A phenylalanine on one of the target's helices offers its ring to a binder, in a site that mixes oily side chains with acidic ones. The target is a CdiI immunity protein domain-containing protein from Gammaproteobacteria, and the binder is a nanobody.

Target sequence: MGLEDEYVGDADWQTFVRLYEEDYLDDNARTLAKAMDDNLDMAVVLYGKRGLKEGLWWLEQVVPALGNKRPGDCLKNPKLIRRLRMALMSMP

Starting nanobody: QVQLQESGGGLVQAGGSLRLSCTTSGFTRRLLQVSWFRQAPGEEREFVGAIYIAFGRTDYADSVKGRFTISRDNAKNTFYLQMNSLKTEDTAVYYCAASNGIPLRRPPYFDYWGQGTQVTVSS

Co-folded model of the target and the binder:
């Protein structure tokens, strides 16, 4: 059972992303997005929570909440993208 | 320092009502979820309900739907759990928990917990 089984849905995801766009949608977020297969929505959230340096580092880590996958390995599978979105929302 | 403090617990007869409060203070980052959990002796902590501040909606365990309501004081950092139609099975210590993320129903993902308040429902 992965986090994607509890996915809140695309509407709630977009509501969550908007919390970060006002303050964090800038060139650093766009730099992070390039490392995230151009997924700017997830990038602006990760940037707002961790900053650019820690965000880039986090993309390479094995994350238990992702089923021991790296966030960067979750980017081309829709099920794993939902898992990654849930992990980003749960992150403090 | 971040603090959560529950109040309002006590002894109540079955069928009665009780309102719990959770007062939050010291947060420097936006709260995105506040939740209530409960724990009866010898059992694990059980999700009761949540207010998802980030989404503007609430969520409840099936065992309390229609009987319990979570609300918030709009101008203040106080969250309420209104408990109606109480049953002896509702007897537990009730905890509020808060997060700067959205942990949903998963207790290990909450960073901030109150100390709990006892609710005892007598028959």
């Amino acid at each position: 059972m992965g986090l994607e089984d509890e996915y809140v849905g695309d509407a709630d995801w977009q509501t969550f992303v908007r919390l970060y766009e006002e303050d964090y949608l800038d060139d650093n977020a766009r730099t992070l997005a390039k490392a995230m297969d151009d997924n700017l929505d997830m990038a602006v959230v990760l940037y707002g929570k961790r900053g650019l340096k820690e965000g880039l580092w986090w993309l390479e880590q094995v994350v238990p909440a992702l089923g021991n996958k790296r966030p960067g390995d979750c980017l081309k599978n829709p099920k794993l993208i939902r898992r990654l979105r849930m992990a980003l929302m749960s992150m403090p | 320092q971040v603090q959560l403090q529950e109040s309002g617990g006590g002894l109540v007869q079955a069928g009665g009502s009780l309102r719990l409060s959770c007062t939050t203070s010291g947060f420097t980052r936006r709260l995105l979820q506040v939740s209530w959990f409960r724990q009866a002796p010898g059992e694990e902590r059980e999700f009761v309900g949540a207010i998802y501040i980030a989404f503007g909606r609430t969520d409840y365990a099936d065992s309390v739907k229609g009987r319990f309501t979570i609300s918030r004081d709009n101008a203040k950092n106080t969250f309420y759990l209104q408990m109606n139609s109480l049953k002896t099975e509702d007897t537990a210590v009730y905890y509020c928990a808060a997060s700067n993320g959205i942990p949903l129903r998963r207790p290990p993902y909450f960073d901030y917990w109150g100390q709990g308040t006892q609710v005892t429902v007598s028959s």

All structures and effects on binding here are computed from a structure prediction model's view of the interface, and none is measured. Residues are numbered sequentially along each chain, without an antibody numbering scheme.

At the start, the binder's Leu32, Phe55 and Ile102 gather around that ring, the target's Phe16, while its Leu104 rests on target Met86. Binder Arg57 and Arg106 form salt bridges with target Asp12 and Glu6, respectively. Each step makes one swap in the baseline, the best design so far.

What happens when F55Y adds a hydroxyl to a ring in CDR2? The variant is predicted to bind worse. The binder's Phe55 lies against target Val8, Asp12 and Phe16, whereas the tyrosine version cannot be placed with confidence. A hydroxyl may be costly to bury among these largely nonpolar neighbours.

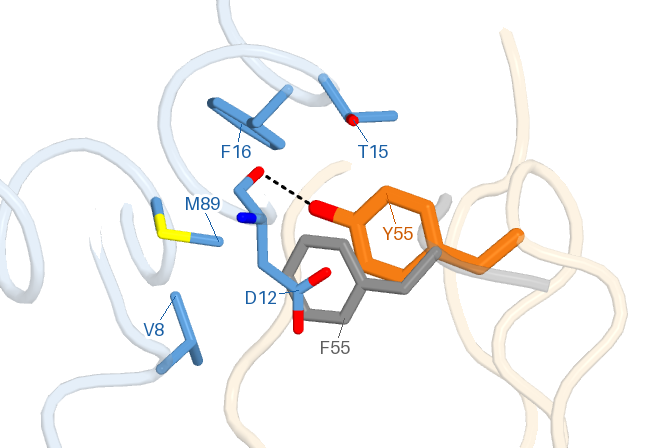
F55Y beside target Val8, Asp12 and Phe16, with the old side chain gray, the new one orange and target residues blue. Here and below, any dashes link polar atoms that lie close in one sampled model; a bond that most other predictions lack is treated as absent in the text.

How does A54W, a much larger side chain next door, fare? It is predicted to bind far worse. The binder's Ala54 only grazes target Thr15, Phe16 and Leu19, and with tryptophan no reliable pose emerges. The rigid double ring is plausibly too big for the available space.

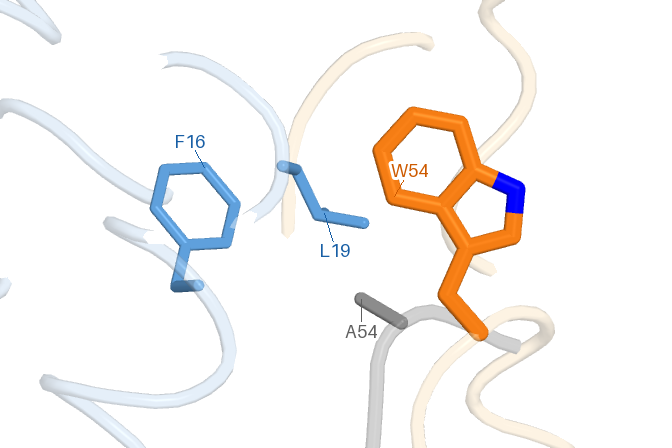
A54W laid onto the earlier design's pose, near target Phe16 and Leu19.

What does a positive charge do in CDR2, as in F55R? Predicted binding is far worse. The swap removes the ring that meets target Val8, Asp12 and Phe16, and the pose becomes uncertain. Arginine could in principle pair with the aspartate, but that prospect apparently does not repay the loss of nonpolar packing.

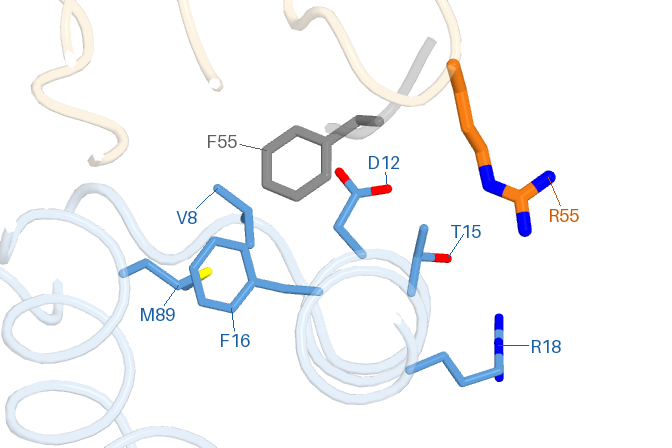
F55R overlaid on the earlier pose, among target Val8, Asp12, Phe16 and Arg18.

What comes of A54L, which puts leucine in CDR2? This design is predicted to bind better and becomes the baseline. Leucine packs against target Thr15, Phe16 and Leu19, which alanine scarcely reaches. Elsewhere, binder Phe55 leaves target Phe16, and the backbone of binder Ile102 loses a hydrogen bond to target Ser90. Taken with the tryptophan result, this suggests a gap that suits a medium-sized hydrophobic side chain.

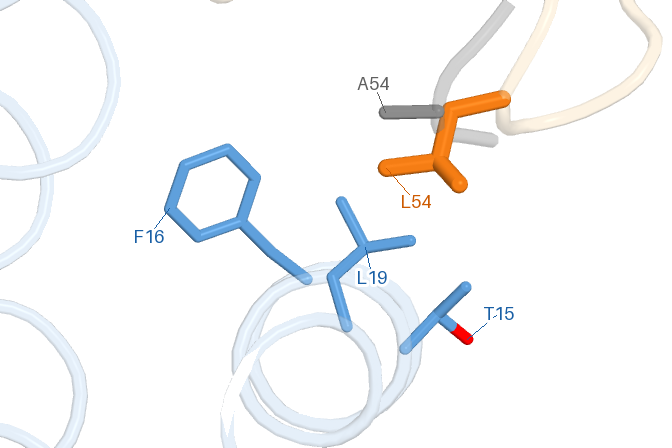
A54L with target Thr15, Phe16 and Leu19.

With leucine beside it, how does F55Y do? Here it is predicted to bind far worse. In this baseline the binder's Phe55 touches target Val8, Asp12 and Met89, and tyrosine again leaves the complex without a dependable pose. Two backgrounds now suggest that the extra hydroxyl is unwelcome.

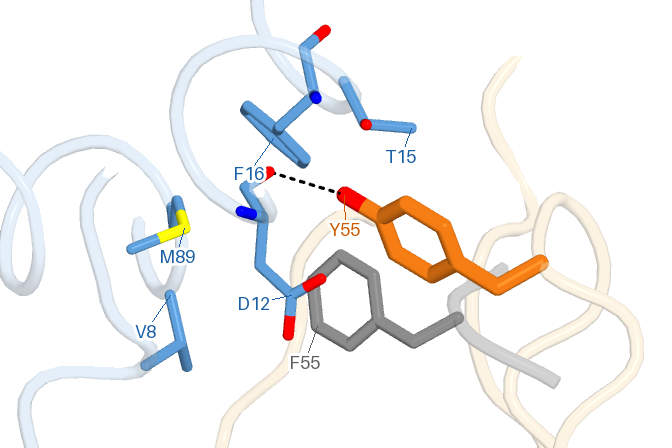
F55Y among target Val8, Asp12, Thr15, Phe16 and Met89.

What follows from I102Y in CDR3? The prediction is for far worse binding. The binder's Ile102 sits against target Phe16 and Met89, and its backbone hydrogen bonds to that of Met89. The tyrosine variant has no trustworthy placement, so a mismatch between its long, flat side chain and this spot is only an inference.

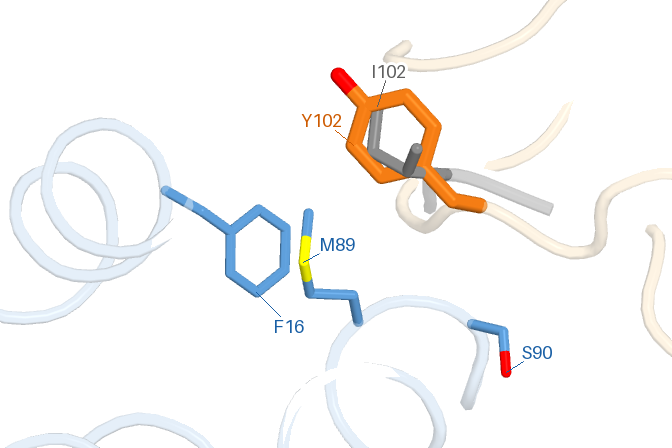
I102Y near target Phe16, Met89 and Ser90.

How does the design respond to R57V in CDR2? It is predicted to bind far worse. The binder's Arg57 makes a salt bridge with target Asp12, which a short, uncharged valine cannot supply. The variant's pose is unresolved, but losing that charge pair is a likely cause.

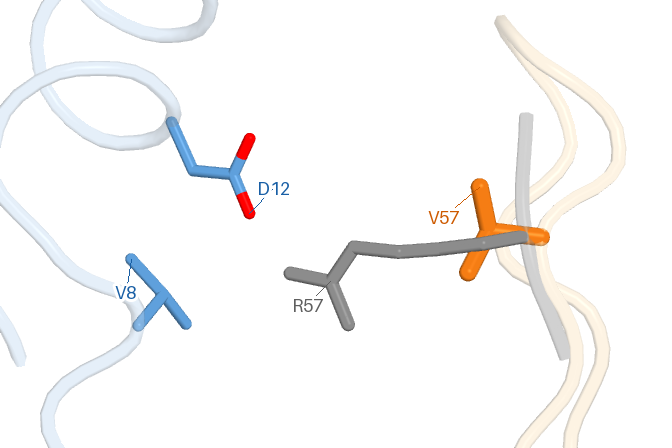
R57V superimposed on the earlier pose, with target Val8 and Asp12.

What if P103Q replaces a CDR3 proline with glutamine? The result is predicted to bind better, and the swap joins A54L in the baseline. Proline hardly meets target Ser90, while glutamine packs against it and hydrogen bonds to both its side chain and its backbone. Those bonds probably explain the gain, though removing proline may also relax the loop. Binder Arg30 picks up target Leu19, as binder Phe55 and Arg106 let go of target Met89 and Leu3, respectively.

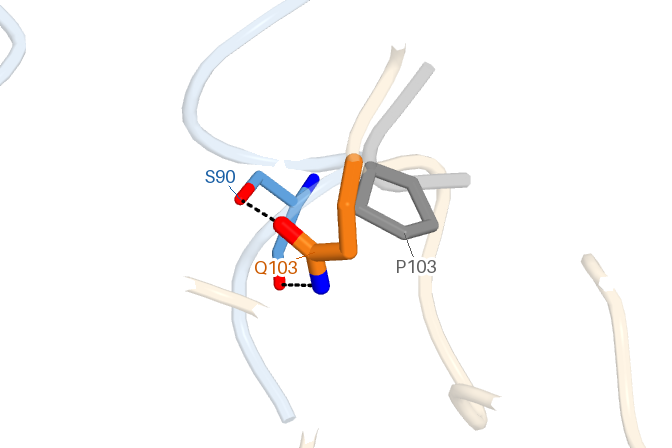
P103Q next to target Ser90.

What is the effect of a small amide in CDR2, through F55N? Binding is predicted to be far worse. The binder's Phe55 now leans on target Val8 and Asp12, and the asparagine version cannot be positioned reliably. Asparagine is presumably too short and polar to cover the same surface.

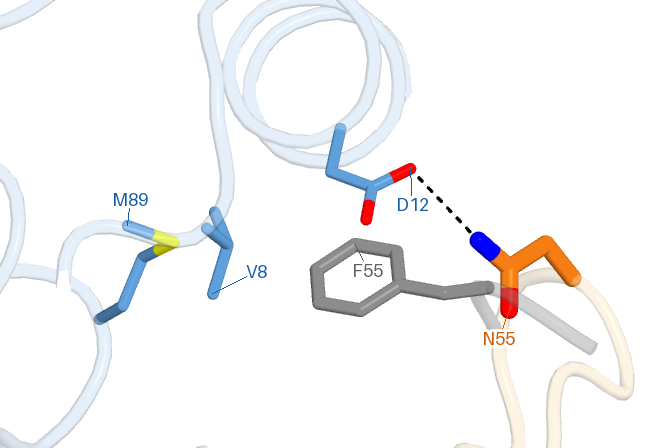
F55N alongside target Val8, Asp12 and Met89.

Where does R106S, a shortening in CDR3, lead? It leads to a design predicted to bind worse. In this baseline the binder's Arg106 hydrogen bonds to target Ser90, whereas serine keeps no consistent contact. Serine can form hydrogen bonds too, but it seems to lack the reach, and it gives up a positive charge near an acidic site.

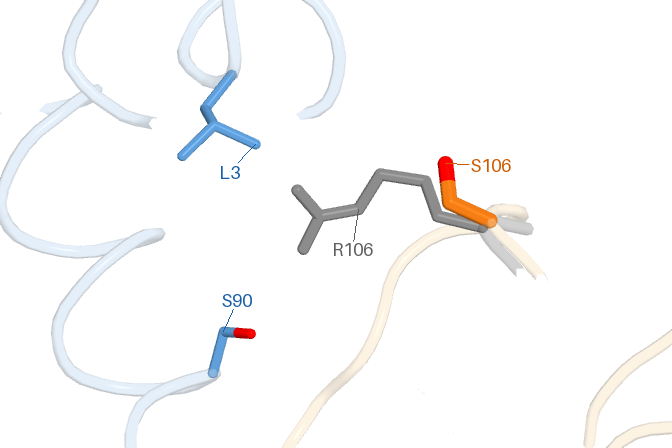
R106S with target Leu3 and Ser90.

How does L104H in the same loop turn out? It is predicted to bind far worse. Like leucine, histidine lies against target Glu6 and Met86, and it adds a hydrogen bond to the Glu6 backbone. However, binder Ile102 loses target Phe16, and binder Arg106 loses its bond to target Ser90. One new hydrogen bond apparently cannot pay for disturbing the rest of the loop.

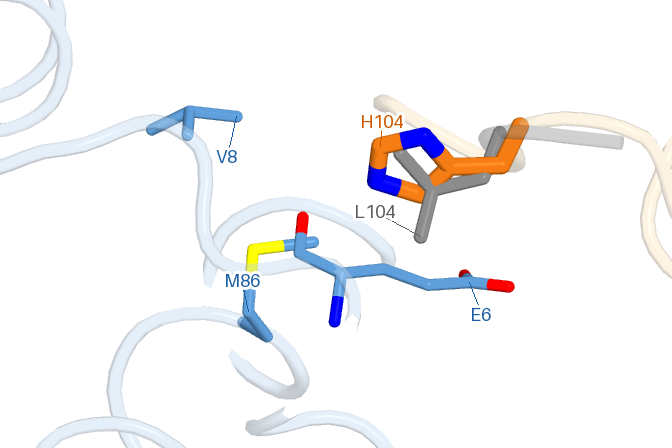
L104H beside target Glu6, Val8 and Met86.

What does R30Y do in CDR1? The variant is predicted to bind better, so the baseline becomes R30Y+A54L+P103Q. Arginine touches only target Leu19, while tyrosine spans Leu19 and Tyr20 and hydrogen bonds to target Asp23. A ring with a polar tip seems well matched to this border between oily and acidic surface. The neighbouring binder Arg29 also gains packing with target Glu22 and salt bridges to Glu22 and Asp23, which may supply part of the benefit.

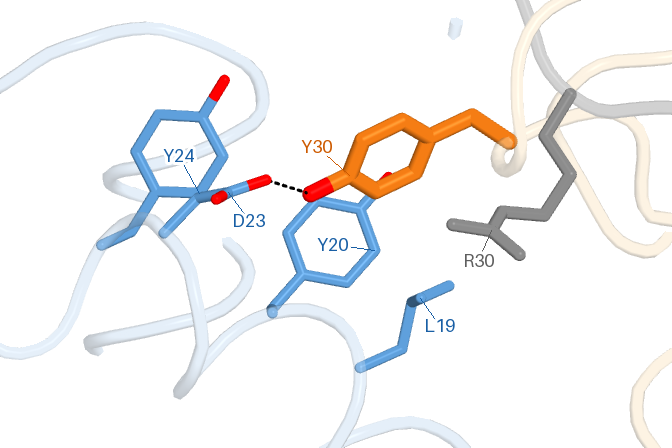
R30Y with target Leu19, Tyr20, Asp23 and Tyr24.

What happens when L104I moves the branch point of a CDR3 side chain? Predicted binding gets worse. Both isomers rest on target Glu6 and Met86, so the contacts do not explain the difference.

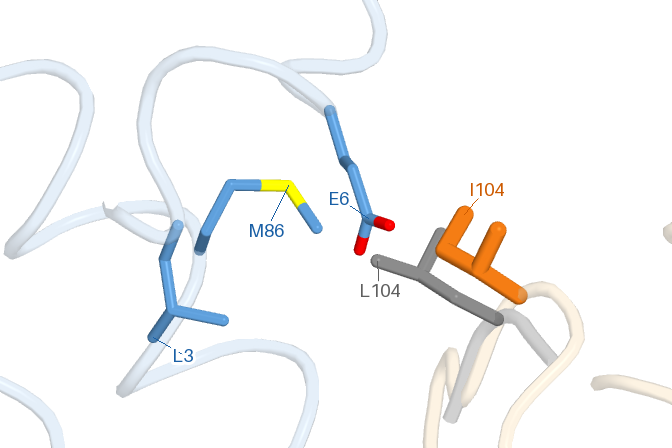
L104I near target Leu3, Glu6 and Met86.

And what about an aromatic ring there, with L104F? This too is predicted to bind worse. Phenylalanine keeps target Met86 but trades Glu6 for Val8. Binder Phe55 comes away from target Val8 and Phe16, and binder Ile102 also leaves Phe16, although binder Arg29 gains a bond to the backbone of target Leu19. The larger ring may intrude on surface that Phe55 already uses.

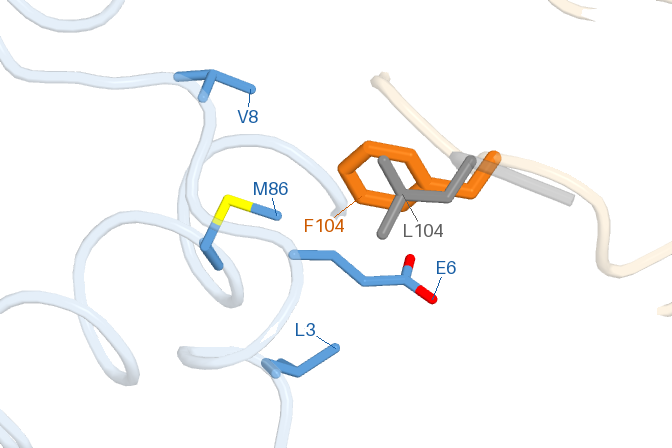
L104F among target Leu3, Glu6, Val8 and Met86.

How does I102F in CDR3 compare with the baseline? It is predicted to bind far worse. The backbone bond to target Met89 survives, but the ring packs with target Val8, Met86 and Met89 and misses Phe16. Binder Phe55 shifts from target Phe16 to Met89, binder Leu54 loses target Leu19, and binder Gln103 drops a bond to target Ser90. The bulkier residue touches more partners itself, yet seems to unsettle those around it.

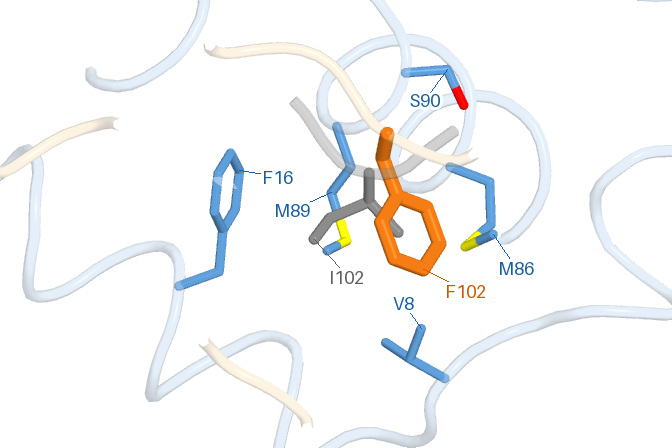
I102F with target Val8, Phe16, Met86 and Met89.

What does I102Y give on the present baseline? The design is predicted to bind worse. Tyrosine keeps the packing and backbone bond with target Met89 but lacks isoleucine's contact with target Phe16. Binder Phe55 also loses target Val8, and binder Gln103 a bond to target Ser90, while binder Arg29 gains one to the backbone of target Leu19. Neither aromatic replacement engages Phe16, which suggests that isoleucine's compact shape matters.

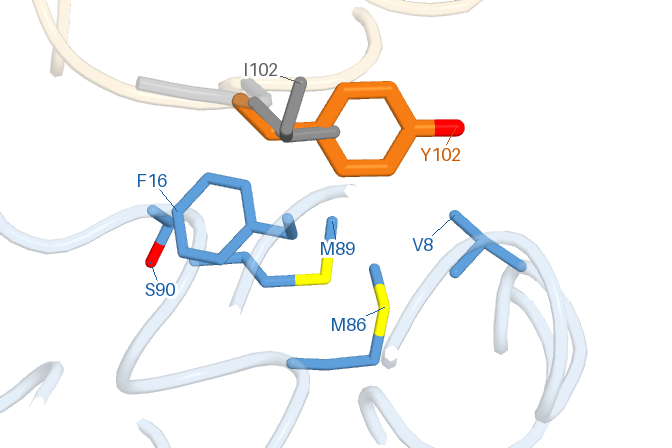
I102Y beside target Val8, Phe16, Met89 and Ser90.

What results when N100Q lengthens a CDR3 amide by one carbon? Binding is predicted to be worse. The binder's Asn100 just brushes target Tyr20 and Lys49, and glutamine finds no lasting partner. Meanwhile binder Arg29 loses its packing on target Glu22 and both salt bridges, so the cost may be indirect, arising in CDR1.

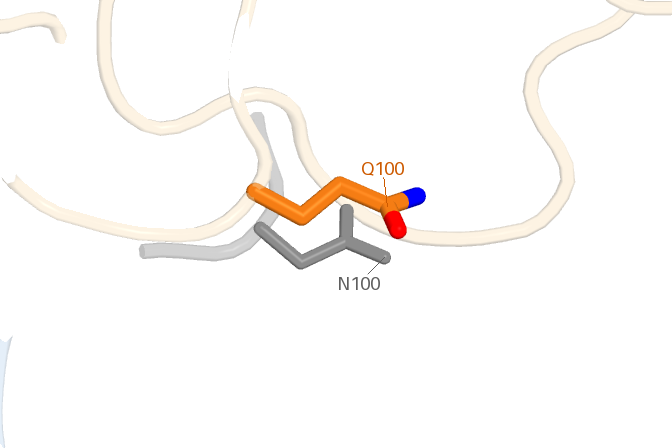
N100Q, with no target residue close enough to be drawn.

How does F55N fare with Tyr30 in the binder? Once more it is predicted to bind far worse. Phenylalanine covers target Val8, Asp12 and Phe16 in this baseline, while asparagine merely skims the first two. Binder Ile102 also leaves target Phe16, and binder Gln103 loses its packing and a bond with target Ser90, against one new bond from binder Arg29 to the backbone of target Leu19. The ring may therefore help seat CDR3 as well.

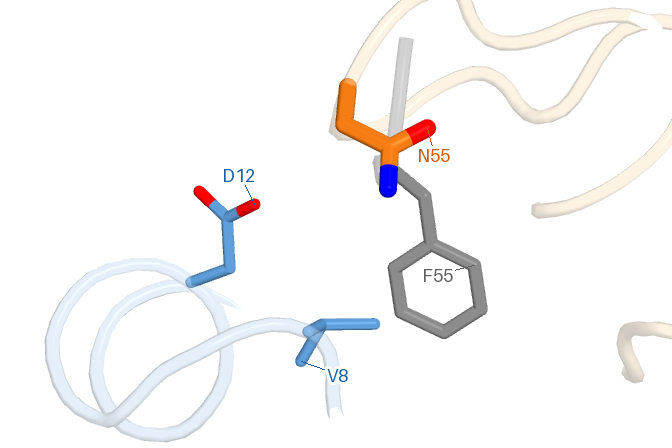
F55N with target Val8 and Asp12, the old binder laid onto the new pose.

What happens when R29L exchanges a CDR1 charge for a hydrophobic side chain? The variant is predicted to bind far worse. Leucine retains arginine's contact with target Leu19 but cannot form its salt bridges to target Glu22 and Asp23, probably the main loss. Binder Phe55 and Ile102 also part from target Phe16. New contacts, including binder Tyr30 with target Tyr24 and binder Gln103 with target Glu6, do not appear to compensate.

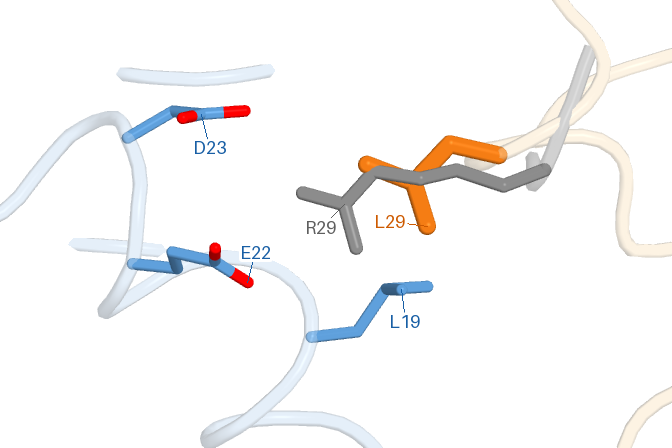
R29L near target Leu19, Glu22 and Asp23.

The best design of the series is R30Y+A54L+P103Q, which has a confidently modelled interface and is predicted to bind far better than the start.

Its sequence: QVQLQESGGGLVQAGGSLRLSCTTSGFTRYLLQVSWFRQAPGEEREFVGAIYILFGRTDYADSVKGRFTISRDNAKNTFYLQMNSLKTEDTAVYYCAASNGIQLRRPPYFDYWGQGTQVTVSS

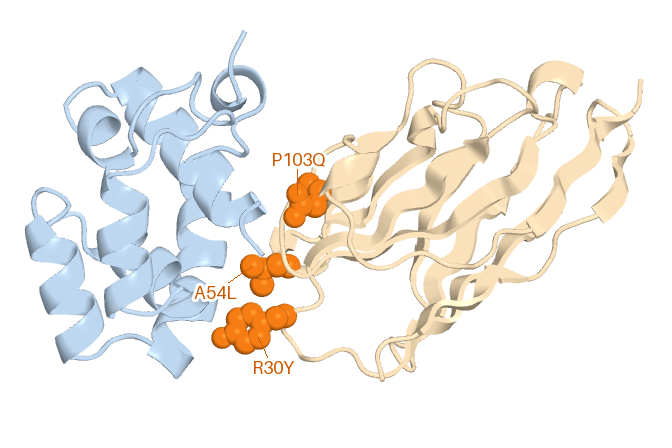
The whole final complex, with the target pale blue, the binder pale orange and the side chains that differ from the start as orange spheres.

The predictions favor a binder with a closely fitted hydrophobic centre. Binder Leu32, Leu54, Phe55 and Ile102 surround the target's Phe16, with Ile102 also pairing its backbone with target Met89 and binder Leu104 covering target Met86. Around that centre they favor polar side chains with enough reach: arginines at binder positions 29 and 57 for the target's Glu22, Asp23 and Asp12, tyrosine at 30 for target Leu19, Tyr20 and Asp23, and glutamine at 103 with arginine at 106 for target Ser90.

On the same predictions, the binder should avoid tryptophan at 54, polar or charged groups at 55, aromatic rings at 102, and the removal of any of those three arginines. Even close substitutes, such as isoleucine for its Leu104 or glutamine for its Asn100, are expected to bind worse.